A binder to this site on a gammaproteobacterial methyltransferase had to satisfy two kinds of chemistry at once. A helix mixed nonpolar side chains with charged ones, while the neighbouring strands offered carboxylates, basic groups and polar backbone. Covering nonpolar surface is generally favourable, but burying a charge without a partner is costly.

Target sequence: MIIRDENYFTDKYELTRTHSEVLEAVKVVKPGKTLDLGCGNGRNSLYLAANGYDVDAWDKNAMSIANVERIKSIENLDNLHTRVVVLNNLTFDR

Starting antibody Fv: VH: QVQLVQSGAEVKKPGASVKVSCKAFGYTFTLAYVHWVRQAPGQGLEWVGWIFPNSGVTKYAQKFQGRVTMTRDTSISTAYMELSRLRSDDTAVYYCARSSLSQPGRPFDVWGQGTMVTVSS VL: DIQMTQSPSSVSASVGDRVTIACRASQDIRTYLNWYQQRPGKAPQLLIYAASNLQSGVPSRFSGSGSGTDFTLTINSLQPEDFATYYCQQHGTSHPTFGGGTKLEIK

Structure prediction before any mutation:
């Protein structure tokens, strides 16, 4: 089993570090379903997925999602599900 | 307006290789997956693999490991599938299809017209 | 690999009938199940994505439901153009897989 500590994604992929509140939550919150709205390049979502959470990671920036998809594929994180979304688009059909 | 256009039909002998092209129009080629799917005559759909044109990362179905290579040329928005050491049971229509980063379920929302590859002695 | 079992393998029906096609996944795939229609001699076309979302341009007589392992495609009031083969597909993993197909024939 590959061990992915808080520095793994930063060191390997030059990502911004996982937010300190997420690092703390993983220590005490049992893995479950999680939505990362505005996930950016995946600094939180990739770490959560590596720790067994079932993650939906959404962001408006398609390049950011493409980068998360690249890393997800290299890391085999099938419990990470990305989507390009714009919240106003979800209601824009009017 | 979004479309995928494939290269023409091929007839090959056993042991040869085939390279099928898939040119993308009407969307940002690097920001969607390209999948390859084949269908033998009278049979169902069989996934061959995908390429993510942004990174060039690929994944192949185990059945095709070692015989298939998927590449792309982002300058002309074109994906390729090369299948080597052809056998008669590789006779099929080969489709390319895209899956968008923005649709839940990652459906294959646009398909090429298909390329018939016939392998016969 | 996730196995997709589609039933029935074929069905005969008349214009105006209601038809239901089932798809079962060997593992929980949440709602990551897509449906395609393939007319003879044509490439497949997307009908429904993520179990229940109708693709743009697809008639409202098509609907999908289900989650987890059991999924259903329903066609209300069949039209002549609906006689085709239908495939389900899971894409809950990096290795998408198709069901065996259901051929819908005119009675």
């Amino acid at each position: 089993m590959i061990i992915r500590d808080e520095n793994y994604f930063t060191d390997k992929y030059e990502l911004t570090r996982t937010h300190s509140e997420v690092l703390e939550a993983v220590k005490v919150v049992k893995p479950g379903k999680t939505l990362d709205l505005g996930c950016g390049n995946g600094r939180n979502s990739l770490y959560l997925a590596a720790n067994g959470y079932d993650v939906d990671a959404w962001d408006k920036n398609a390049m950011s999602i493409a980068n998360v998809e690249r890393i997800k594929s290299i890391e085999n994180l099938d419990n990470l599900h990305t989507r390009v979304v714009v919240l106003n688009n979800l209601t824009f059909d009017r | 307006q979004v479309q995928l256009v494939q290269s023409g039909a091929e007839v090959k002998k056993p042991g040869a290789s085939v390279k099928v092209s898939c040119k993308a129009f009407g969307y940002t080629f690097t920001l969607a997956y390209v999948h390859w799917v084949r269908q033998a005559p009278g049979q169902g759909l069989e996934w061959v693999g995908w390429i993510f044109p942004n990174s060039g990362v690929t994944k192949y179905a185990q059945k095709f490991q070692g015989r298939v290579t998927m590449t792309r040329d982002t300058s002309i928005s074109t994906a390729y599938m090369e299948l080597s050491r052809l056998r008669s049971d590789d006779t099929a229509v080969y489709y390319c299809a895209r899956s968008s980063l923005s649709q839940p379920g990652r459906p294959f929302d646009v398909w090429g017209q298909g390329t018939m590859v016939t392998v016969s002695s | 690999d996730i196995q997709m079992t589609q039933s029935p393998s074929s069905v005969s029906a008349s214009v105006g009938d209601r038809v239901t096609i089932a798809c079962r996944a060997s593992q929980d795939i949440r709602t990551y199940l897509n449906w395609y229609q393939q007319r003879p001699g044509k490439a497949p076309q997307l009908l429904i994505y993520a179990a229940s979302n109708l693709q743009s341009g697809v008639p409202s007589r098509f609907s999908g439901s289900g989650s987890g392992t059991d999924f259903t495609l329903t066609i209300n009031s069949l039209q002549p153009e609906d006689f085709a083969t239908y495939y389900c597909q899971q894409h809950g993993t990096s290795h998408p897989t198709f069901g065996g197909g259901t051929k819908l024939e005119i009675k």

All structures and outcomes were computed, not measured, with changes in binding judged by how a structure prediction rated each mutant's interface. Numbering runs sequentially along each chain; antibody residues are marked VH or VL, and unmarked numbered residues belong to the target.

## Mutant 1: VL R30H

The substitution VL R30H, in CDR-L1, came out behind the parent sequence in the prediction. The arginine had formed salt bridges with Asp54 and Asp56 and a hydrogen bond to His81, despite lying near the like charge of Lys33. With histidine, no reliable complex emerged. Being shorter and mostly neutral, it probably could not pair with the two carboxylates.

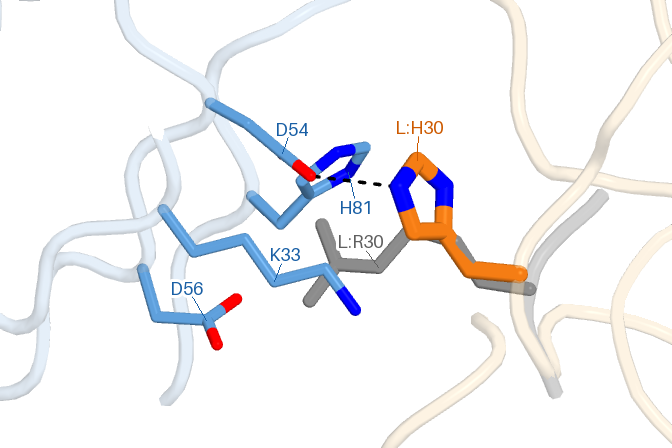
VL R30H is shown with the old side chain in gray, the new one in orange, and target residues Lys33, Asp54, Asp56 and His81 in blue. Each close-up shows one of several predicted models, with close polar atoms joined by dashes; a bond that most other predictions lack is treated as absent in the text.

## Mutant 2: VH F52R, VL R30Y and VL S94H

Combining VH F52R, VL R30Y and VL S94H put the mutant far behind in the prediction. In the parent, VH Phe52 lay against Ala66 and Glu69, VL Arg30 paired with the aspartates, and the VL Ser94 backbone hydrogen-bonded to Asp78. The mutant could not be placed with confidence, and this comparison could not apportion the loss.

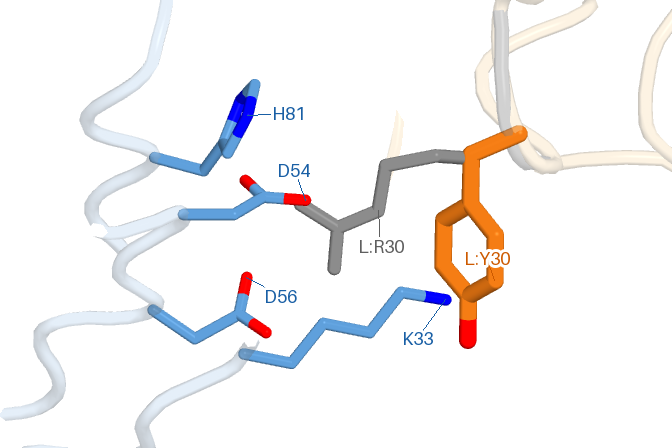
VL R30Y is overlaid on the parent's pose beside Lys33, Asp54, Asp56 and His81.

## Mutant 3: VH Y33K, V57I and S99T

A mutant carrying VH Y33K, V57I and S99T also fell far behind. VH Tyr33 had both hydrogen-bonded to and rested against Glu69, whereas VH Val57 only grazed Ser73 and VH Ser99 made no consistent contact. Losing the tyrosine was a plausible cause, but the substitutions were not separated and the new geometry was uncertain.

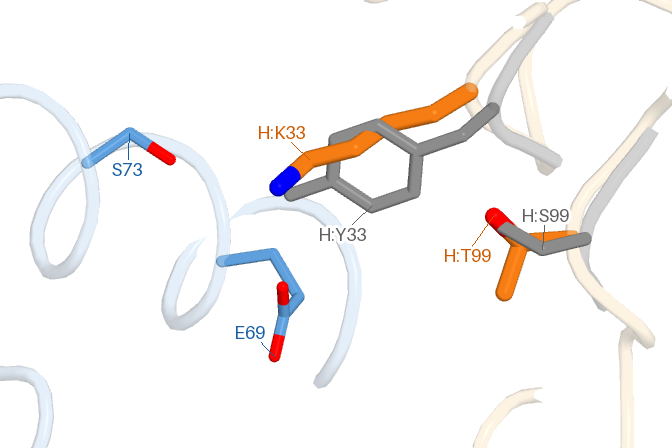
VH Y33K and S99T are superimposed on the parent's pose near Glu69 and Ser73.

## Mutant 4: VH P104Y

VH P104Y, in CDR-H3, finished about level with the parent and was not kept. Tyrosine leaned on Arg83 just as proline had. VH Ser102 gained a backbone hydrogen bond to Arg83, but VH Leu101 lost its packing against Val84 and VL Arg30 its bond to His81. These changes may have cancelled.

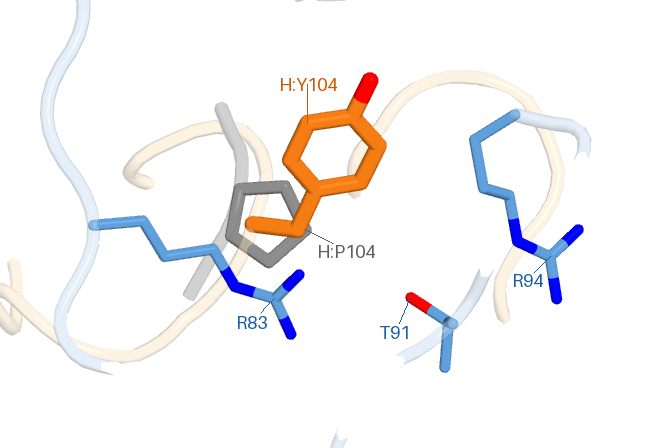
VH P104Y appears with Arg83, Thr91 and Arg94.

## Mutant 5: VH Y33H

With VH Y33H, in CDR-H1, the antibody came out behind. The tyrosine's contacts with Glu69 gave way to an ill-defined binding arrangement. Histidine is aromatic and can donate a hydrogen bond, but it probably lacked the reach of the tyrosine hydroxyl.

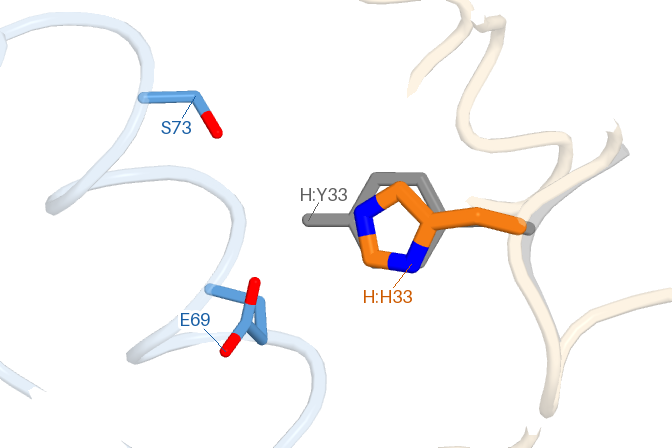
VH Y33H is drawn beside Glu69 and Ser73.

## Mutant 6: VL R30Y

On its own, VL R30Y trailed the parent by a wide margin. No dependable pose replaced the one in which arginine bridged Asp54 and Asp56. This substitution was thus sufficient for a large loss like that of mutant 2, although its companions there were not thereby shown to be harmless. Both histidine and tyrosine pointed to a need for a long, positive side chain.

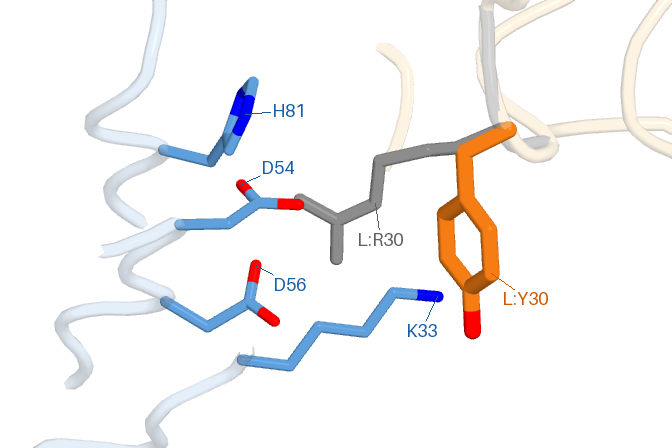
VL R30Y is laid onto the parent's pose with Lys33, Asp54, Asp56 and His81.

## Mutant 7: VH N54F

The substitution VH N54F, in CDR-H2, came out ahead in the prediction and entered the parent sequence. Asparagine had only brushed Met63 and Ala66. Phenylalanine packed against both, and against Asn67 and Arg70 as well. The ring probably helped by covering a stretch of helix that the small polar amide had left exposed.

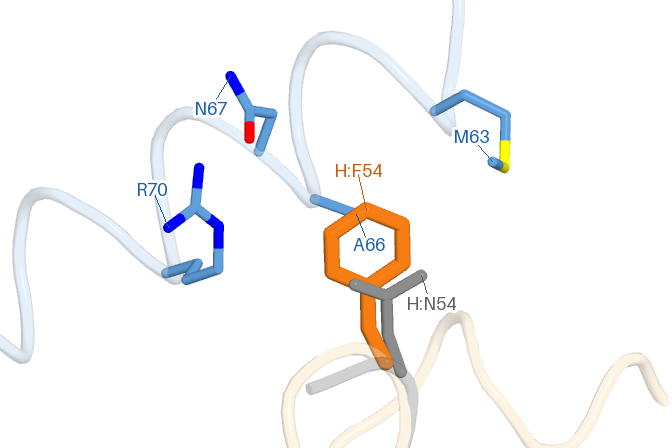
VH N54F is shown with Met63, Ala66, Asn67 and Arg70.

## Mutant 8: VL G92Y

VL G92Y, in CDR-L3, moved ahead of the new parent and was also carried forward. Glycine had made only glancing contact with Asp78 and His81. Tyrosine packed against His81 and formed a backbone hydrogen bond to it, while VL Arg30 gave up its own bond to that residue. The closer fit apparently outweighed this loss.

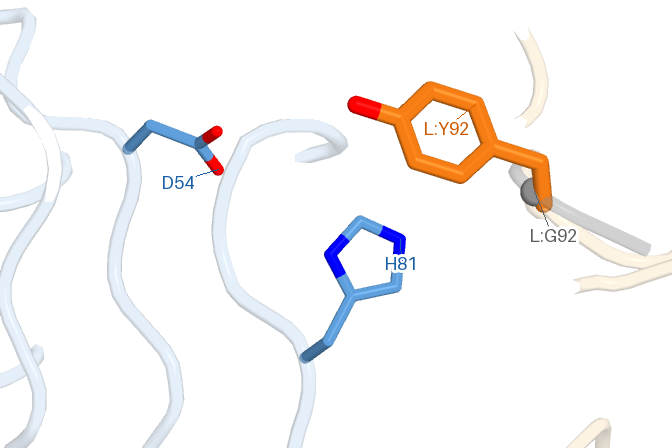
VL G92Y appears beside Asp54 and His81.

## Mutant 9: VH R106G

The prediction placed VH R106G far behind. This CDR-H3 arginine had linked two parts of the site, forming a salt bridge with Glu69 on the helix and hydrogen bonds with Thr82 on a strand, including its backbone. Glycine has no side chain to do either job, which likely explained why no convincing complex was found.

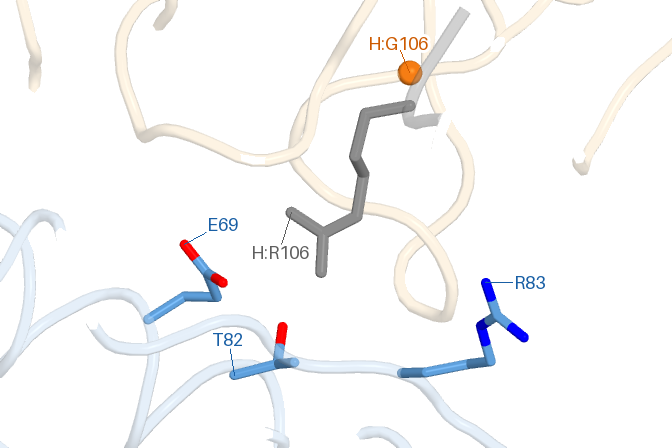
VH R106G is drawn with Glu69, Thr82 and Arg83.

## Mutant 10: VH Y33I

VH Y33I left the antibody far behind its parent. In that parent, the tyrosine hydrogen-bonded to Ser73 as well as Glu69, and packed against the latter. The mutant's placement was unresolved. Isoleucine, branched and nonpolar, presumably offered nothing to either polar group.

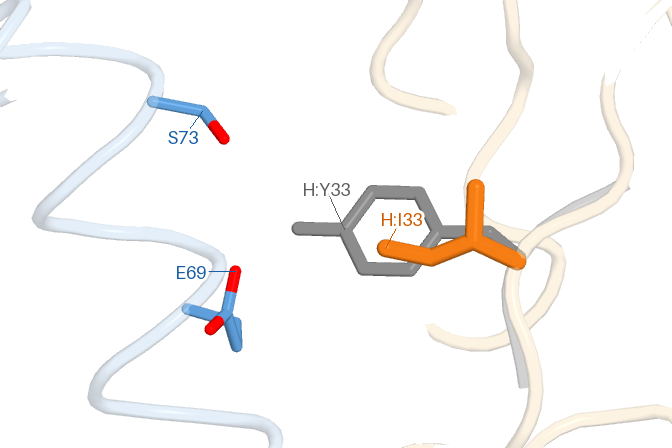
VH Y33I is shown near Glu69 and Ser73.

## Mutant 11: VH F52I

The CDR-H2 mutant VH F52I came out behind. Phenylalanine had sat against Ala66 and Glu69, but isoleucine merely skimmed Glu69, Arg70 and Ser73. Nearby VH Phe54 also lost its packing with Asn67 and Arg70. Hydrophobicity alone therefore seemed insufficient, and the broad ring may have helped position its neighbour.

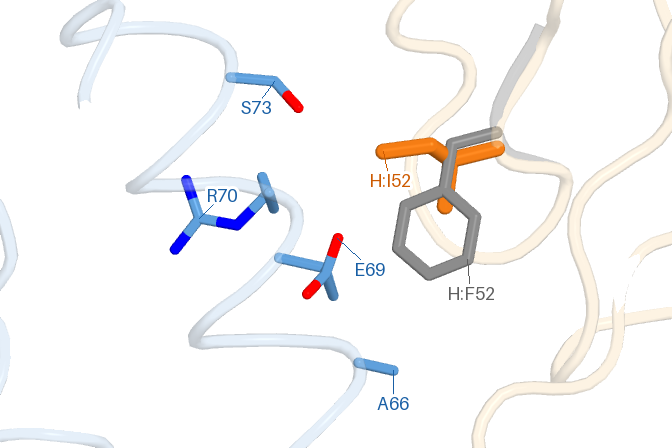
VH F52I appears with Ala66, Glu69, Arg70 and Ser73.

## Mutant 12: VH V57I, VH S102K and VL Y92Q

Together, VH V57I, VH S102K and VL Y92Q roughly tied with the parent, which was retained. The isoleucine added Ser73 to valine's contact with Ile74. The lysine kept serine's packing on Val84 and gained a backbone hydrogen bond to Arg83. The glutamine preserved the backbone bond to His81 but not the ring's packing. Elsewhere, VH Trp50 lost contact with Ser73, and VL Ser94 its backbone bond to Asp78. The tie may have concealed opposing effects.

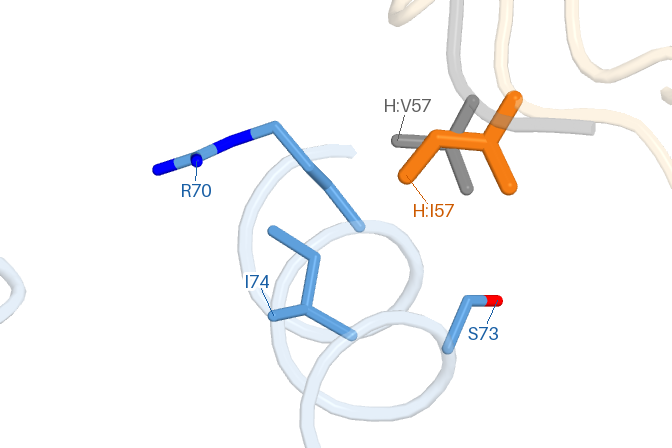
VH V57I is drawn beside Arg70, Ser73 and Ile74.

## Mutant 13: VH Y33M

VH Y33M dropped far behind in the prediction and yielded no trustworthy pose. Methionine is flexible, but cannot reproduce a hydroxyl's hydrogen bonds to Glu69 and Ser73. Among the single substitutions here, histidine had cost least, albeit in an earlier parent, suggesting that the position suited a ring bearing a hydrogen-bond donor.

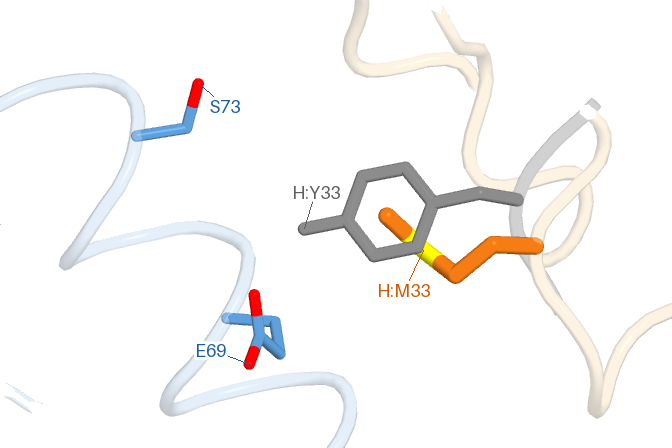
VH Y33M is shown with Glu69 and Ser73.

## Mutant 14: VL T93R

Introducing VL T93R into CDR-L3 made no appreciable difference, and the parent stood. Arginine packed against Asp78, which threonine had scarcely reached, and VL Tyr92 gained a hydrogen bond to Asp54. The opposite charges formed no salt bridge, and the contacts did not explain the lack of benefit.

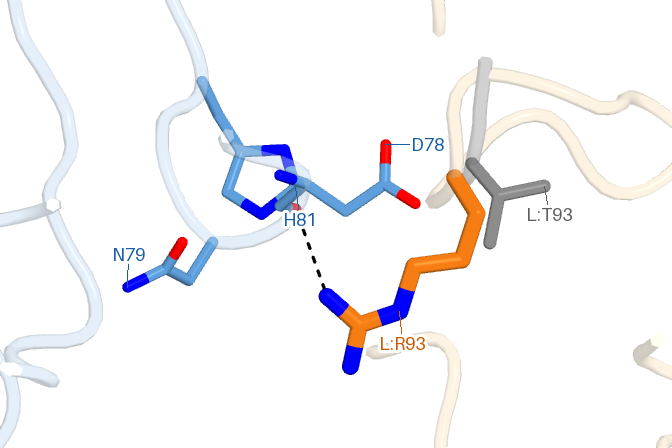
VL T93R appears near Asp78, Asn79 and His81.

## Mutant 15: VH V57I, VH S100D and VL H95R

The combination of VH V57I, VH S100D and VL H95R came out ahead and was adopted. Isoleucine extended valine's packing from Ile74 to Arg70 and Ser73, while VH Trp50 lost its contact with Ser73. Neither of the other positions touched the target consistently, before or after. Broader coverage of the helix was one possible explanation, but VH V57I was never tested alone, and the new charges could have acted indirectly.

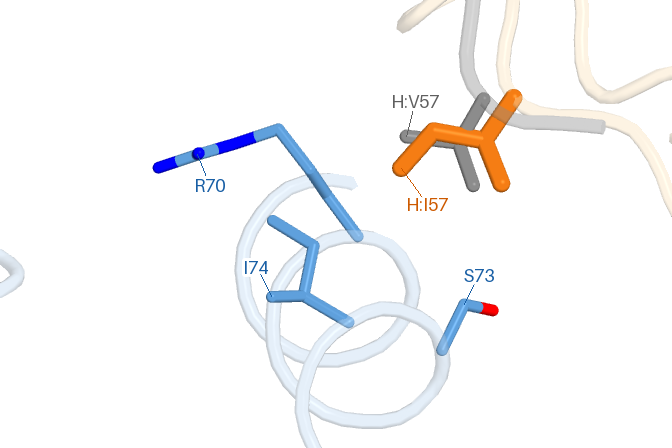
VH V57I is shown with Arg70, Ser73 and Ile74.

## The resulting interface

Mutant 15 was the best design overall, carrying VH N54F, V57I and S100D with VL G92Y and H95R. It came out far ahead of the starting antibody in the prediction, with an interface modelled at moderate confidence.

Final sequence: VH: QVQLVQSGAEVKKPGASVKVSCKAFGYTFTLAYVHWVRQAPGQGLEWVGWIFPFSGITKYAQKFQGRVTMTRDTSISTAYMELSRLRSDDTAVYYCARSDLSQPGRPFDVWGQGTMVTVSS VL: DIQMTQSPSSVSASVGDRVTIACRASQDIRTYLNWYQQRPGKAPQLLIYAASNLQSGVPSRFSGSGSGTDFTLTINSLQPEDFATYYCQQHYTSRPTFGGGTKLEIK

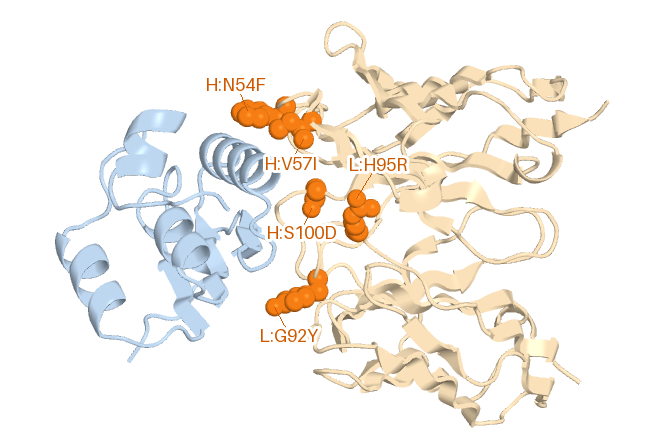
The whole complex is shown with the target in pale blue, the antibody in pale orange, and side chains that differ from the start as orange spheres.

The predictions favoured specific partners for the target's carboxylates: VH Tyr33 and VH Arg106 at Glu69, and VL Arg30 at Asp54 and Asp56. Around these they favoured aromatic packing, with VH Phe52 and Phe54 on the helix and VL Tyr92 on His81, although glutamine at that VL position was tolerated in one combination. VH Leu31, Ile57 and Leu101 supplied further nonpolar contact, the last also pairing backbone to backbone with Val84, but their individual contributions were not isolated.

The substitutions to avoid were those that removed either arginine, replaced the VH Tyr33 phenol, or traded the VH Phe52 ring for a branched chain. Extra bulk at VH position 104 or positive charge at VL position 93 brought no advantage. Predicted binding gained most clearly when the polar anchors stayed in place and small residues that hardly reached the target became aromatic ones that lay against it.